The target was a bacterial DUF1273 family protein.

Target sequence: MREQTCCFTGHRKISSAEQAEIIDKLKNVIDDLCQRGIRYYGAGGAIGFDTLAAKAVLAMKEKYPGIKLILVFPCLDQTRRWNQRDIEVYERIKSCADKIVYTSQKYTTGCMHKRNRHLVDNSSVCVCYMNKASGGTAYTVRYAQEQGLKIINIA

Starting minibinder sequence: MTLKEGAKKLQEAGIEAYPGFADKKDVIAIKITDRNGEERLIALNEYALLENLDGAEIDPELVQLVMEADDLEEAVDAIIEYAKQ

In silico complex, binder last:
Amino acid sequence: MREQTCCFTGHRKISSAEQAEIIDKLKNVIDDLCQRGIRYYGAGGAIGFDTLAAKAVLAMKEKYPGIKLILVFPCLDQTRRWNQRDIEVYERIKSCADKIVYTSQKYTTGCMHKRNRHLVDNSSVCVCYMNKASGGTAYTVRYAQEQGLKIINIA
Amino acid sequence: MTLKEGAKKLQEAGIEAYPGFADKKDVIAIKITDRNGEERLIALNEYALLENLDGAEIDPELVQLVMEADDLEEAVDAIIEYAKQ
């Protein structure tokens, strides 16, 4: 249900110094959203913020066992060219997800934006990590604003 | 980085690129040789979205590199790295 769904969007490159603060902020935001009745948490499968968000949702299942992690992937072979460590993290998170959606079969020119629109279109809240004016995160946040979502930027 | 600055950075790396206008938006129009030796005309906008300008499928390797970029500068750098291969 859209009204009970949050999506996440953010940058792929996050320094080690920033990760701990972002994880704490994510847990606090998810805790607040859970108390407000948000039950479905949608994340992409990308390295960086998507991964941190998915891990935070899974961690928060300890306190809120009824919440769901929904992974929305842009294509079947998203992890091509990734190193083995990143693939292992991706597969571990994927194995713990409550639902998996693929919005395209192949890496096409629009697949990332199609995935991001799917996340936004099925959500009422967008939690983002955005400190850049261009790129895919900026696109997704602007689209979410246009669609009337509540925006929470933890950057 | 602006689209004009991105075009200049591509040019400095030896890639034919120009500020342009495609599908009702400002872009960098780029001529690049893919891994099969085929010359491709592509467009890159400020959201790091790639589009073909010649109707041919863009190499999935290039698409992945660009779509994983967090901003325009990273997308431009990815195209430069792809062209070096």

All structures and effects on binding described here were computed predictions, and none was measured.

The A48N variant was predicted to bind more strongly than the starting design. In strand 4 of the binder, Ala48 had only grazed the target's Gly135, whereas the larger Asn48 packed against it. The backbone of the binder's Tyr47 also gained a hydrogen bond to target His113. Glycine leaves its main chain exposed, and the longer side chain probably fitted that surface more closely. This variant became the working design.

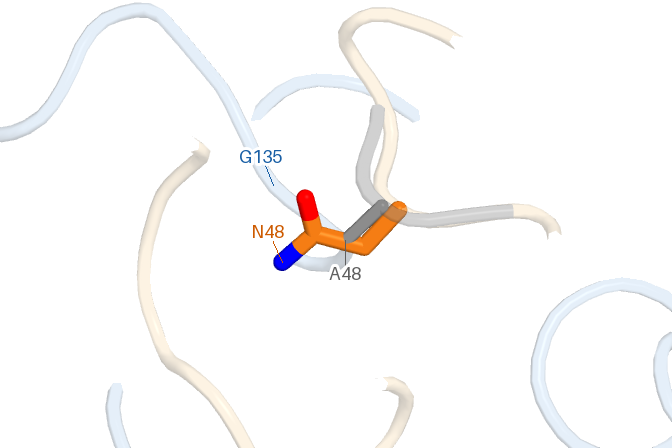
The A48N replacement beside target Gly135, with the old side chain in gray, the new one in orange and the target in blue. Dashes in these pictures mark polar contacts in a single prediction; the description keeps to bonds found in a majority of the models.

In the E46I+M67E variant, the modelled association with the target was stronger than in the working design. Ile46, in a binder loop, retained the main-chain hydrogen bond to target Gly135 and added packing on Ser134. In helix 2, Glu67 lay against target Met112 as Met67 had, and also hydrogen-bonded to the Gly110 backbone, a role suited to a carboxylate. A backbone hydrogen bond to target Arg12 passed from binder position 67 to Glu68. Either replacement could have supplied the gain, and both were kept.

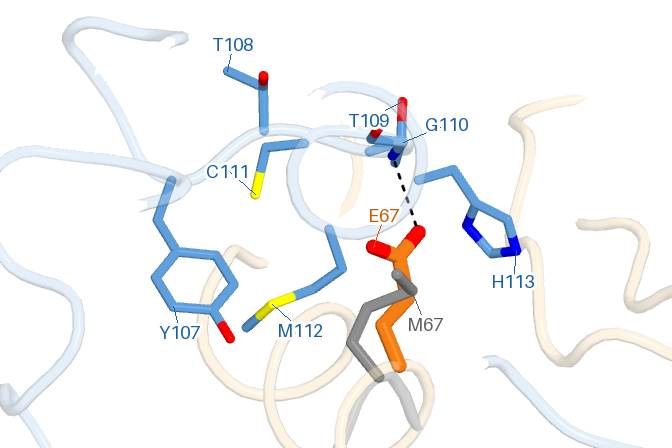
The M67E replacement beside the target segment from Tyr107 to His113.

On this prediction, Y47F+V63Y+Q64M+D70R would make binding far weaker. No reliable pose was obtained, so only the former contacts could be assessed. The binder's Tyr47 had packed on target Ala138 and Tyr139 and hydrogen-bonded to Arg142, while Val63 and Gln64 in helix 2 had both rested on target Tyr107. The binder's loop residue Asp70 had sat among target His11, Arg12 and Lys132, bonding to the backbone of Arg12 and Lys13. Arginine was plausibly repelled by that basic site, although the other replacements may have contributed. The variant was discarded.

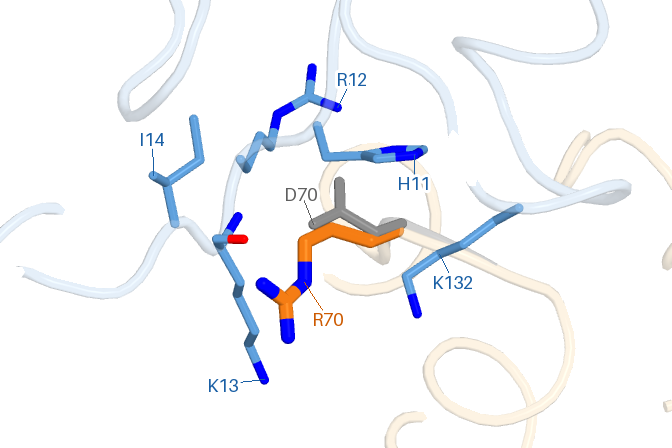
The D70R replacement, laid onto the earlier design's pose, near target His11, Arg12, Lys13 and Lys132.

With L50V+D70P, the target was expected to be held far more weakly, and again the binder could not be placed with confidence. Its Leu50, in strand 4, had made only marginal contact with target Thr109. The likelier cause was at binder position 70, where proline restricts the loop and has no side-chain acceptor for the backbone of target Arg12 and Lys13. Neither replacement was retained.

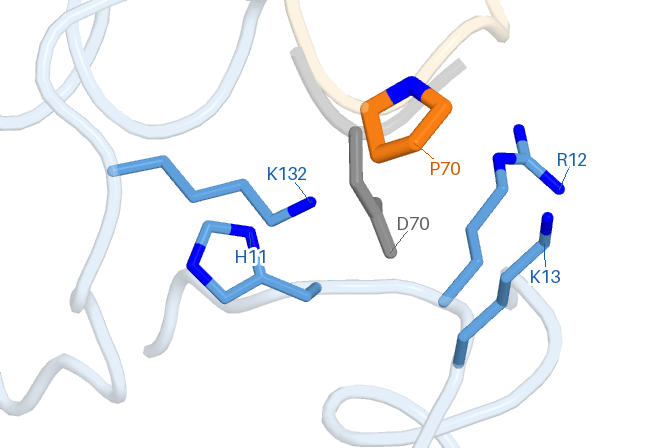
The D70P replacement near target His11, Arg12, Lys13 and Lys132.

Relative to the working design, P60V+V63L improved predicted binding. Both positions lay in binder helix 2. Val60 packed on target Arg80 and Tyr107, which Pro60 had scarcely reached, and Leu63 added Thr108 to the Tyr107 and Thr109 contacts of Val63. The backbone of the binder's Leu50 gained a hydrogen bond to Thr109, and Glu68 packed on Tyr107. Fuller nonpolar coverage around the tyrosine apparently outweighed the packing lost by binder Ile58 on Thr109 and Glu67 on Met112. The pair was carried forward.

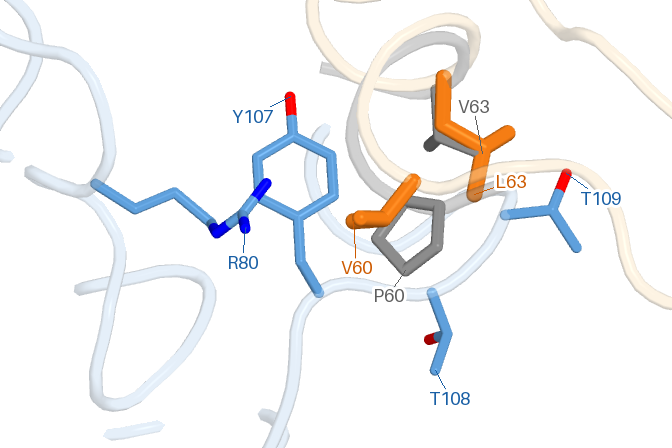
The P60V and V63L replacements beside target Arg80, Tyr107, Thr108 and Thr109.

The Q64F+E67K variant was predicted to bind far more weakly than the working design. In binder helix 2, Phe64 packed on target Arg80, Arg81 and Tyr107 but lost the hydrogen bond from Gln64 to the Arg80 backbone. Lys67 lay against target Tyr107 and Met112 without the bonds that Glu67 had made to Thr109 and Gly110, and the binder's Glu68 let go of Tyr107. New contacts elsewhere evidently did not compensate for removing polar partners and adding positive charge near a basic surface. The variant was rejected.

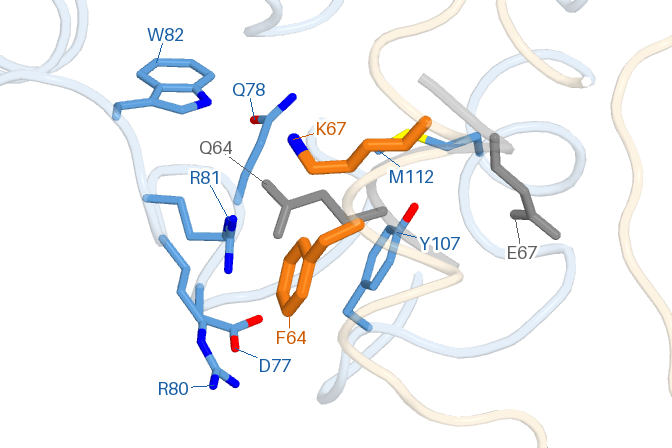
The Q64F and E67K replacements near target Arg80, Arg81, Trp82, Tyr107 and Met112.

In the L50A+E51L+V60L+E68D variant, the computed interaction was much weaker than in the working design. Binder positions 50 and 51 kept their contacts with target Thr109, and Leu60 packed on Arg80 and Tyr107 as valine had. The shorter Asp68 no longer packed on target Tyr107 or Met112, but it preserved the hydrogen bond to Tyr107 and gained a salt bridge with Arg12. These modest differences did not explain so large a decline, and the working design was unchanged.

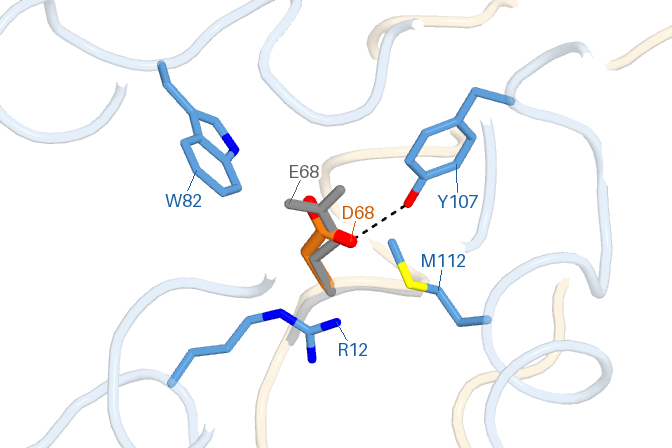
The E68D replacement among target Arg12, Trp82, Tyr107 and Met112.

According to the prediction, P19L+E61D would leave binding about the same. Binder position 19, in strand 1, made no lasting target contact with either side chain. In helix 2, Glu61 had formed a salt bridge with target Arg81. Asp61 paired with both Arg80 and Arg81, and the binder's Gln64 gained a hydrogen bond to Arg80. Either acid appeared adequate for these flexible arginines, and the variant was not adopted.

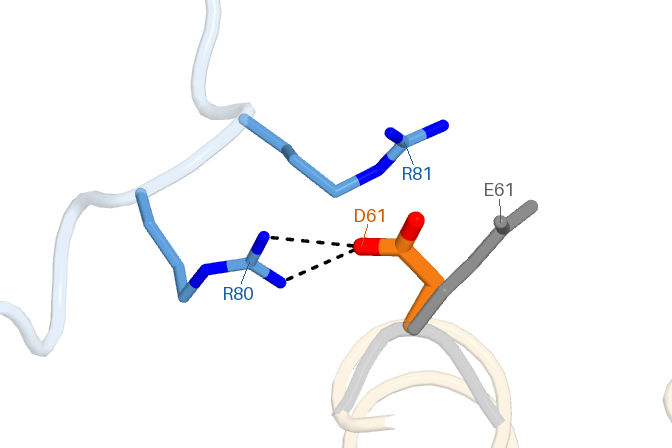
The E61D replacement beside target Arg80 and Arg81.

Had N48S+V60Y been adopted, the target would have been held much more weakly, as modelled. The binder's Ser48 gave up most of the packing of Asn48 on target Gly135. Tyr60 kept the contacts of valine and also reached target Arg81 and the Asp77 backbone. However, hydrogen bonds were lost from binder Leu50 to Thr109 and from Gln64 to the Arg80 backbone. The bulky ring may have shifted helix 2, although its effect could not be separated from the shortening at position 48.

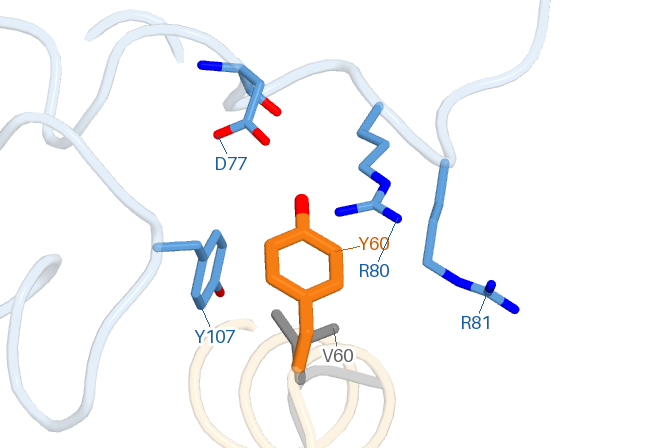
The V60Y replacement near target Asp77, Arg80, Arg81 and Tyr107.

The Y47T+D70N variant sharply reduced predicted binding relative to the working design and yielded no dependable pose. Threonine at binder position 47 was probably too short to cover target Ala138 and Tyr139 and reach Arg142 as tyrosine had. Asparagine at position 70 kept the size of aspartate but removed its charge beside target Arg12 and Lys132. Either loss could have been responsible, and both replacements were dropped.

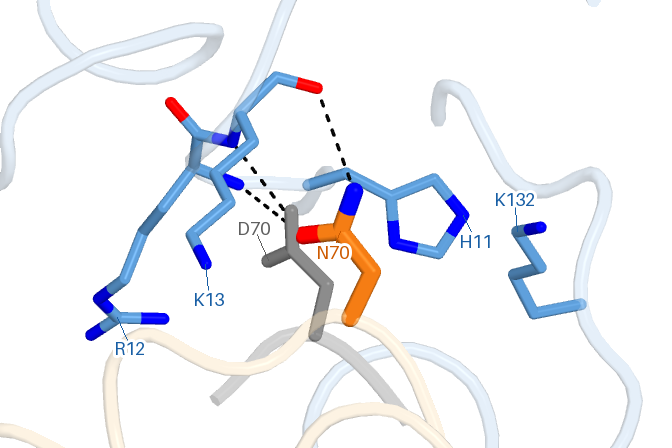
The D70N replacement near target His11, Arg12, Lys13 and Lys132.

The D70E variant was expected to show far weaker binding than the working design. The binder's Glu70 preserved the charge and the hydrogen bonds to the backbone of target Arg12 and Lys13, and it added packing on Lys13. Elsewhere, binder Glu74 lost its packing on Lys13, and Glu61 lost its salt bridge with Arg81. This single replacement suggested that the site was sensitive to length, with one extra methylene enough to disturb the binder's seating. Asp70 was retained.

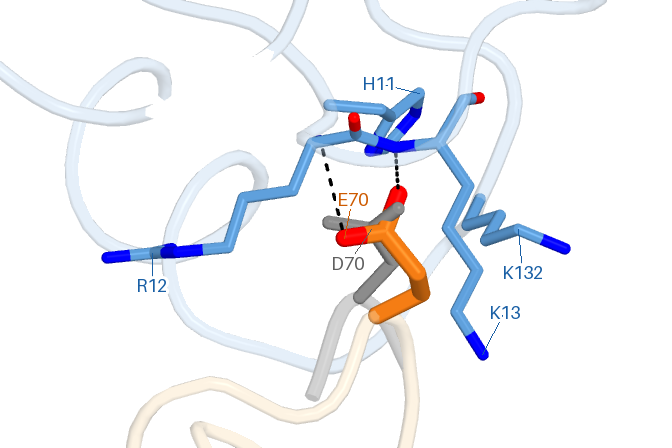
The D70E replacement among target His11, Arg12, Lys13 and Lys132.

In the A22V+E61D variant, the modelled interaction was about as strong as in the working design. Binder position 22, in strand 1, had no persistent contact before or after. Asp61 again formed salt bridges with target Arg80 and Arg81, while the binder's Gln64 exchanged packing on Arg81 for a hydrogen bond to Arg80. The result supported a tolerance for either acid at position 61, and the working design stood.

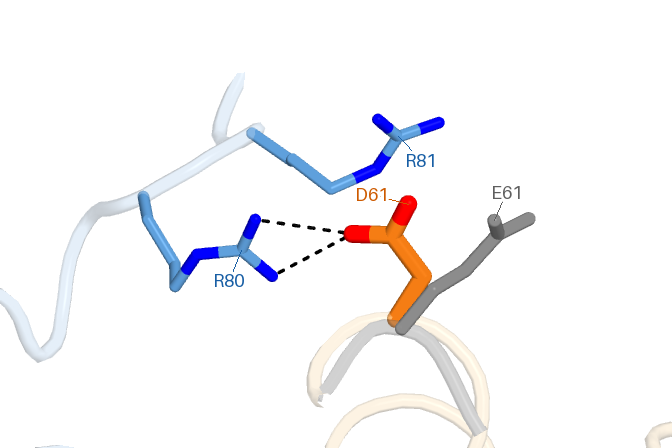
The E61D replacement with target Arg80 and Arg81.

On this prediction, E67W+D71S would weaken binding. The binder's Trp67 packed on target Met112 and bonded through its backbone to Arg12, but lost the glutamate's hydrogen bonds to Thr109 and Gly110. In the following loop, Ser71 still touched target Lys132 without the salt bridge made by Asp71. Binder Glu68 also moved from Tyr107 and Met112 to a hydrogen bond with Trp82. Removing acidic groups that each had a partner was a plausible cause, and the variant was set aside.

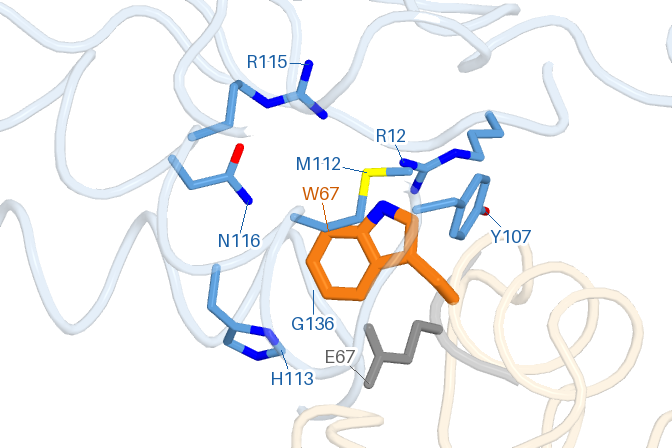
The E67W replacement near target Arg12, Tyr107, Met112 and His113.

With E67I+A69Y, the predicted hold on the target was far weaker, and no credible pose emerged. Isoleucine could not reproduce the hydrogen bonds from the binder's Glu67 to target Thr109 and Gly110. The binder's loop residue Ala69 had lightly touched target Gly136, and there may have been no room for tyrosine. Both explanations remained tentative, and neither replacement was kept.

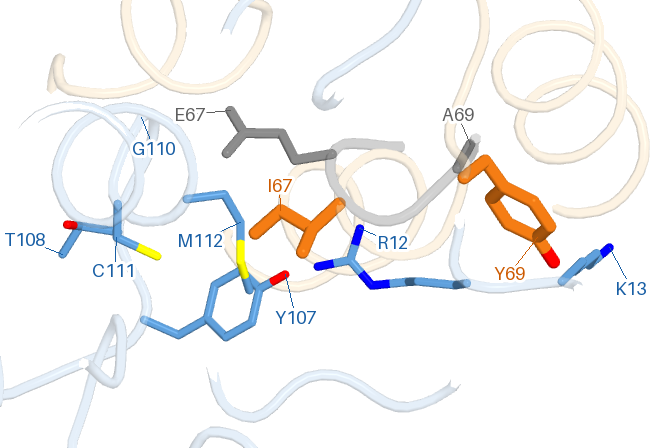
The E67I and A69Y replacements, laid onto the earlier design's pose, near target Arg12, Lys13, Tyr107, Gly110 and Met112.

Relative to the working design, K25E+E51L+N52P+E61D improved computed binding. Binder positions 25, in strand 2, and 52, in strand 4, had no stable target contacts, and Leu51 only brushed Thr109, as Glu51 had. Asp61 moved the salt bridge from target Arg81 to Arg80, which also gained a hydrogen bond from binder Gln64. Because E61D had appeared twice without benefit, these contacts did not readily explain the gain. The other replacements may have acted through the binder's conformation or overall charge. This variant became the working design.

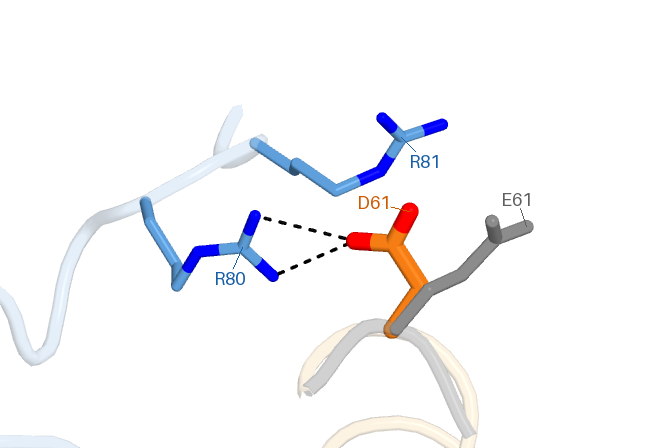
The E61D replacement next to target Arg80 and Arg81.

The L51N+L72Q variant was predicted to bind more weakly than the working design. The binder's Asn51 remained at the fringe of target Thr109, and Gln72, in helix 3, kept the backbone hydrogen bond to Ser134. The only contact lost was the hydrogen bond from binder Glu67 to Thr109. Exchanging leucines for polar residues may have loosened the binder's own packing, and both leucines were retained.

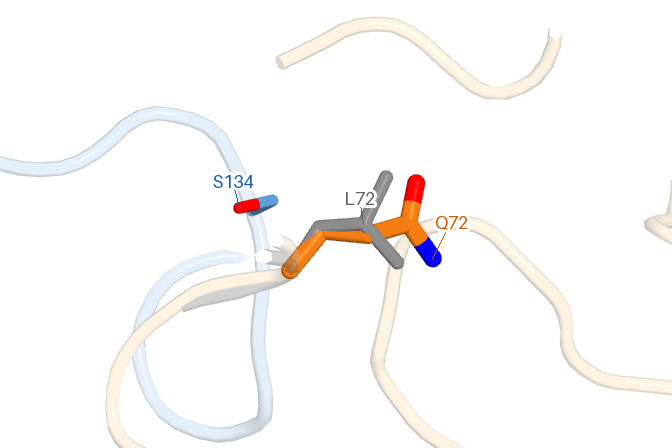
The L72Q replacement beside target Ser134.

In the E68P variant, predicted binding was on par with that of the working design. Pro68, at the end of binder helix 2, kept the backbone hydrogen bond and packing with target Arg12 but lost all contact with Tyr107 and Met112. Binder Gln64 gained packing on Arg80. The glutamate's reach to Tyr107 and Met112 therefore appeared dispensable, but proline offered no advantage and was not adopted.

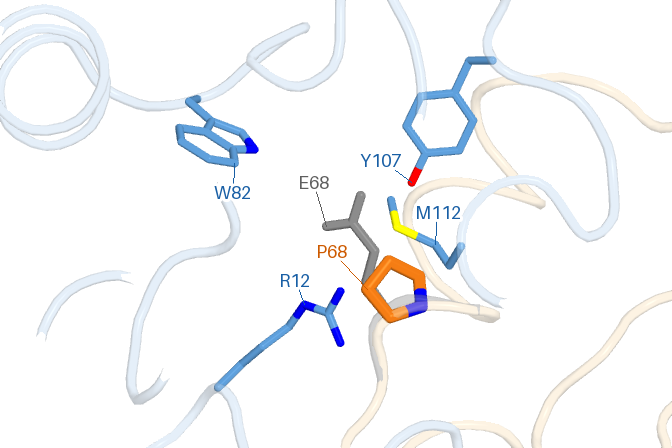
The E68P replacement near target Arg12, Trp82, Tyr107 and Met112.

The best design overall carried K25E+E46I+A48N+E51L+N52P+P60V+E61D+V63L+M67E. Its interface was modelled with confidence, and its predicted binding was far stronger than that of the starting design.

Final sequence: MTLKEGAKKLQEAGIEAYPGFADKEDVIAIKITDRNGEERLIALNIYNLLLPLDGAEIDVDLLQLVEEADDLEEAVDAIIEYAKQ

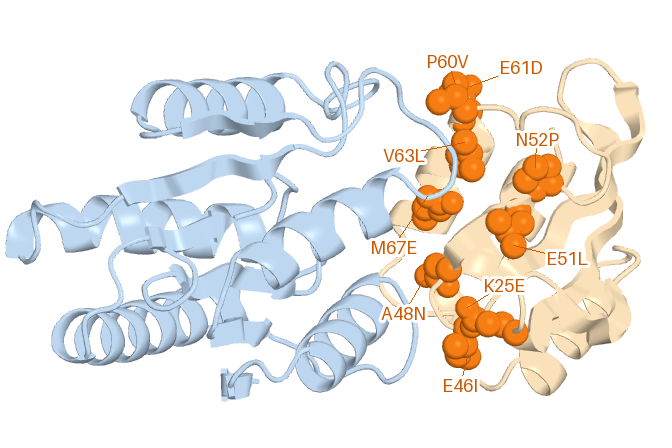
The final complex, with the target in pale blue, the binder in pale orange and the side chains that differ from the start as orange spheres.

Overall, the predictions favored a binder that met this target's basic residues with acids and its neighboring surface with moderately sized side chains. The clearest preference was for aspartate at binder position 70, against the target's His11 to Lys13 loop and Lys132, where even glutamate fared poorly. Binder Asp71 and Glu74 paired with target Lys132 and Lys13, and either acid served at position 61 beside Arg80 and Arg81.

Along binder helix 2, the favored arrangement placed Val60 and Leu63 on target Tyr107, with Gln64 hydrogen-bonding to Arg80 and Glu67 to Thr109 and Gly110. Position 68 tolerated proline, which preserved the contact with Arg12. In the binder's loop and strand 4, Ile46 and Asn48 covered target Ser134 and Gly135, while Tyr47 spanned Ala138, Tyr139 and Arg142.

The predictions argued against replacing binder Asp70 and, less directly, against replacing Tyr47, shortening Asn48, placing aromatic rings at positions 60, 63, 64 or 69, putting basic or bulky nonpolar residues at 67, or making the leucines at 51 and 72 polar. Those further cautions rested on combined replacements, so the contribution of each remained uncertain.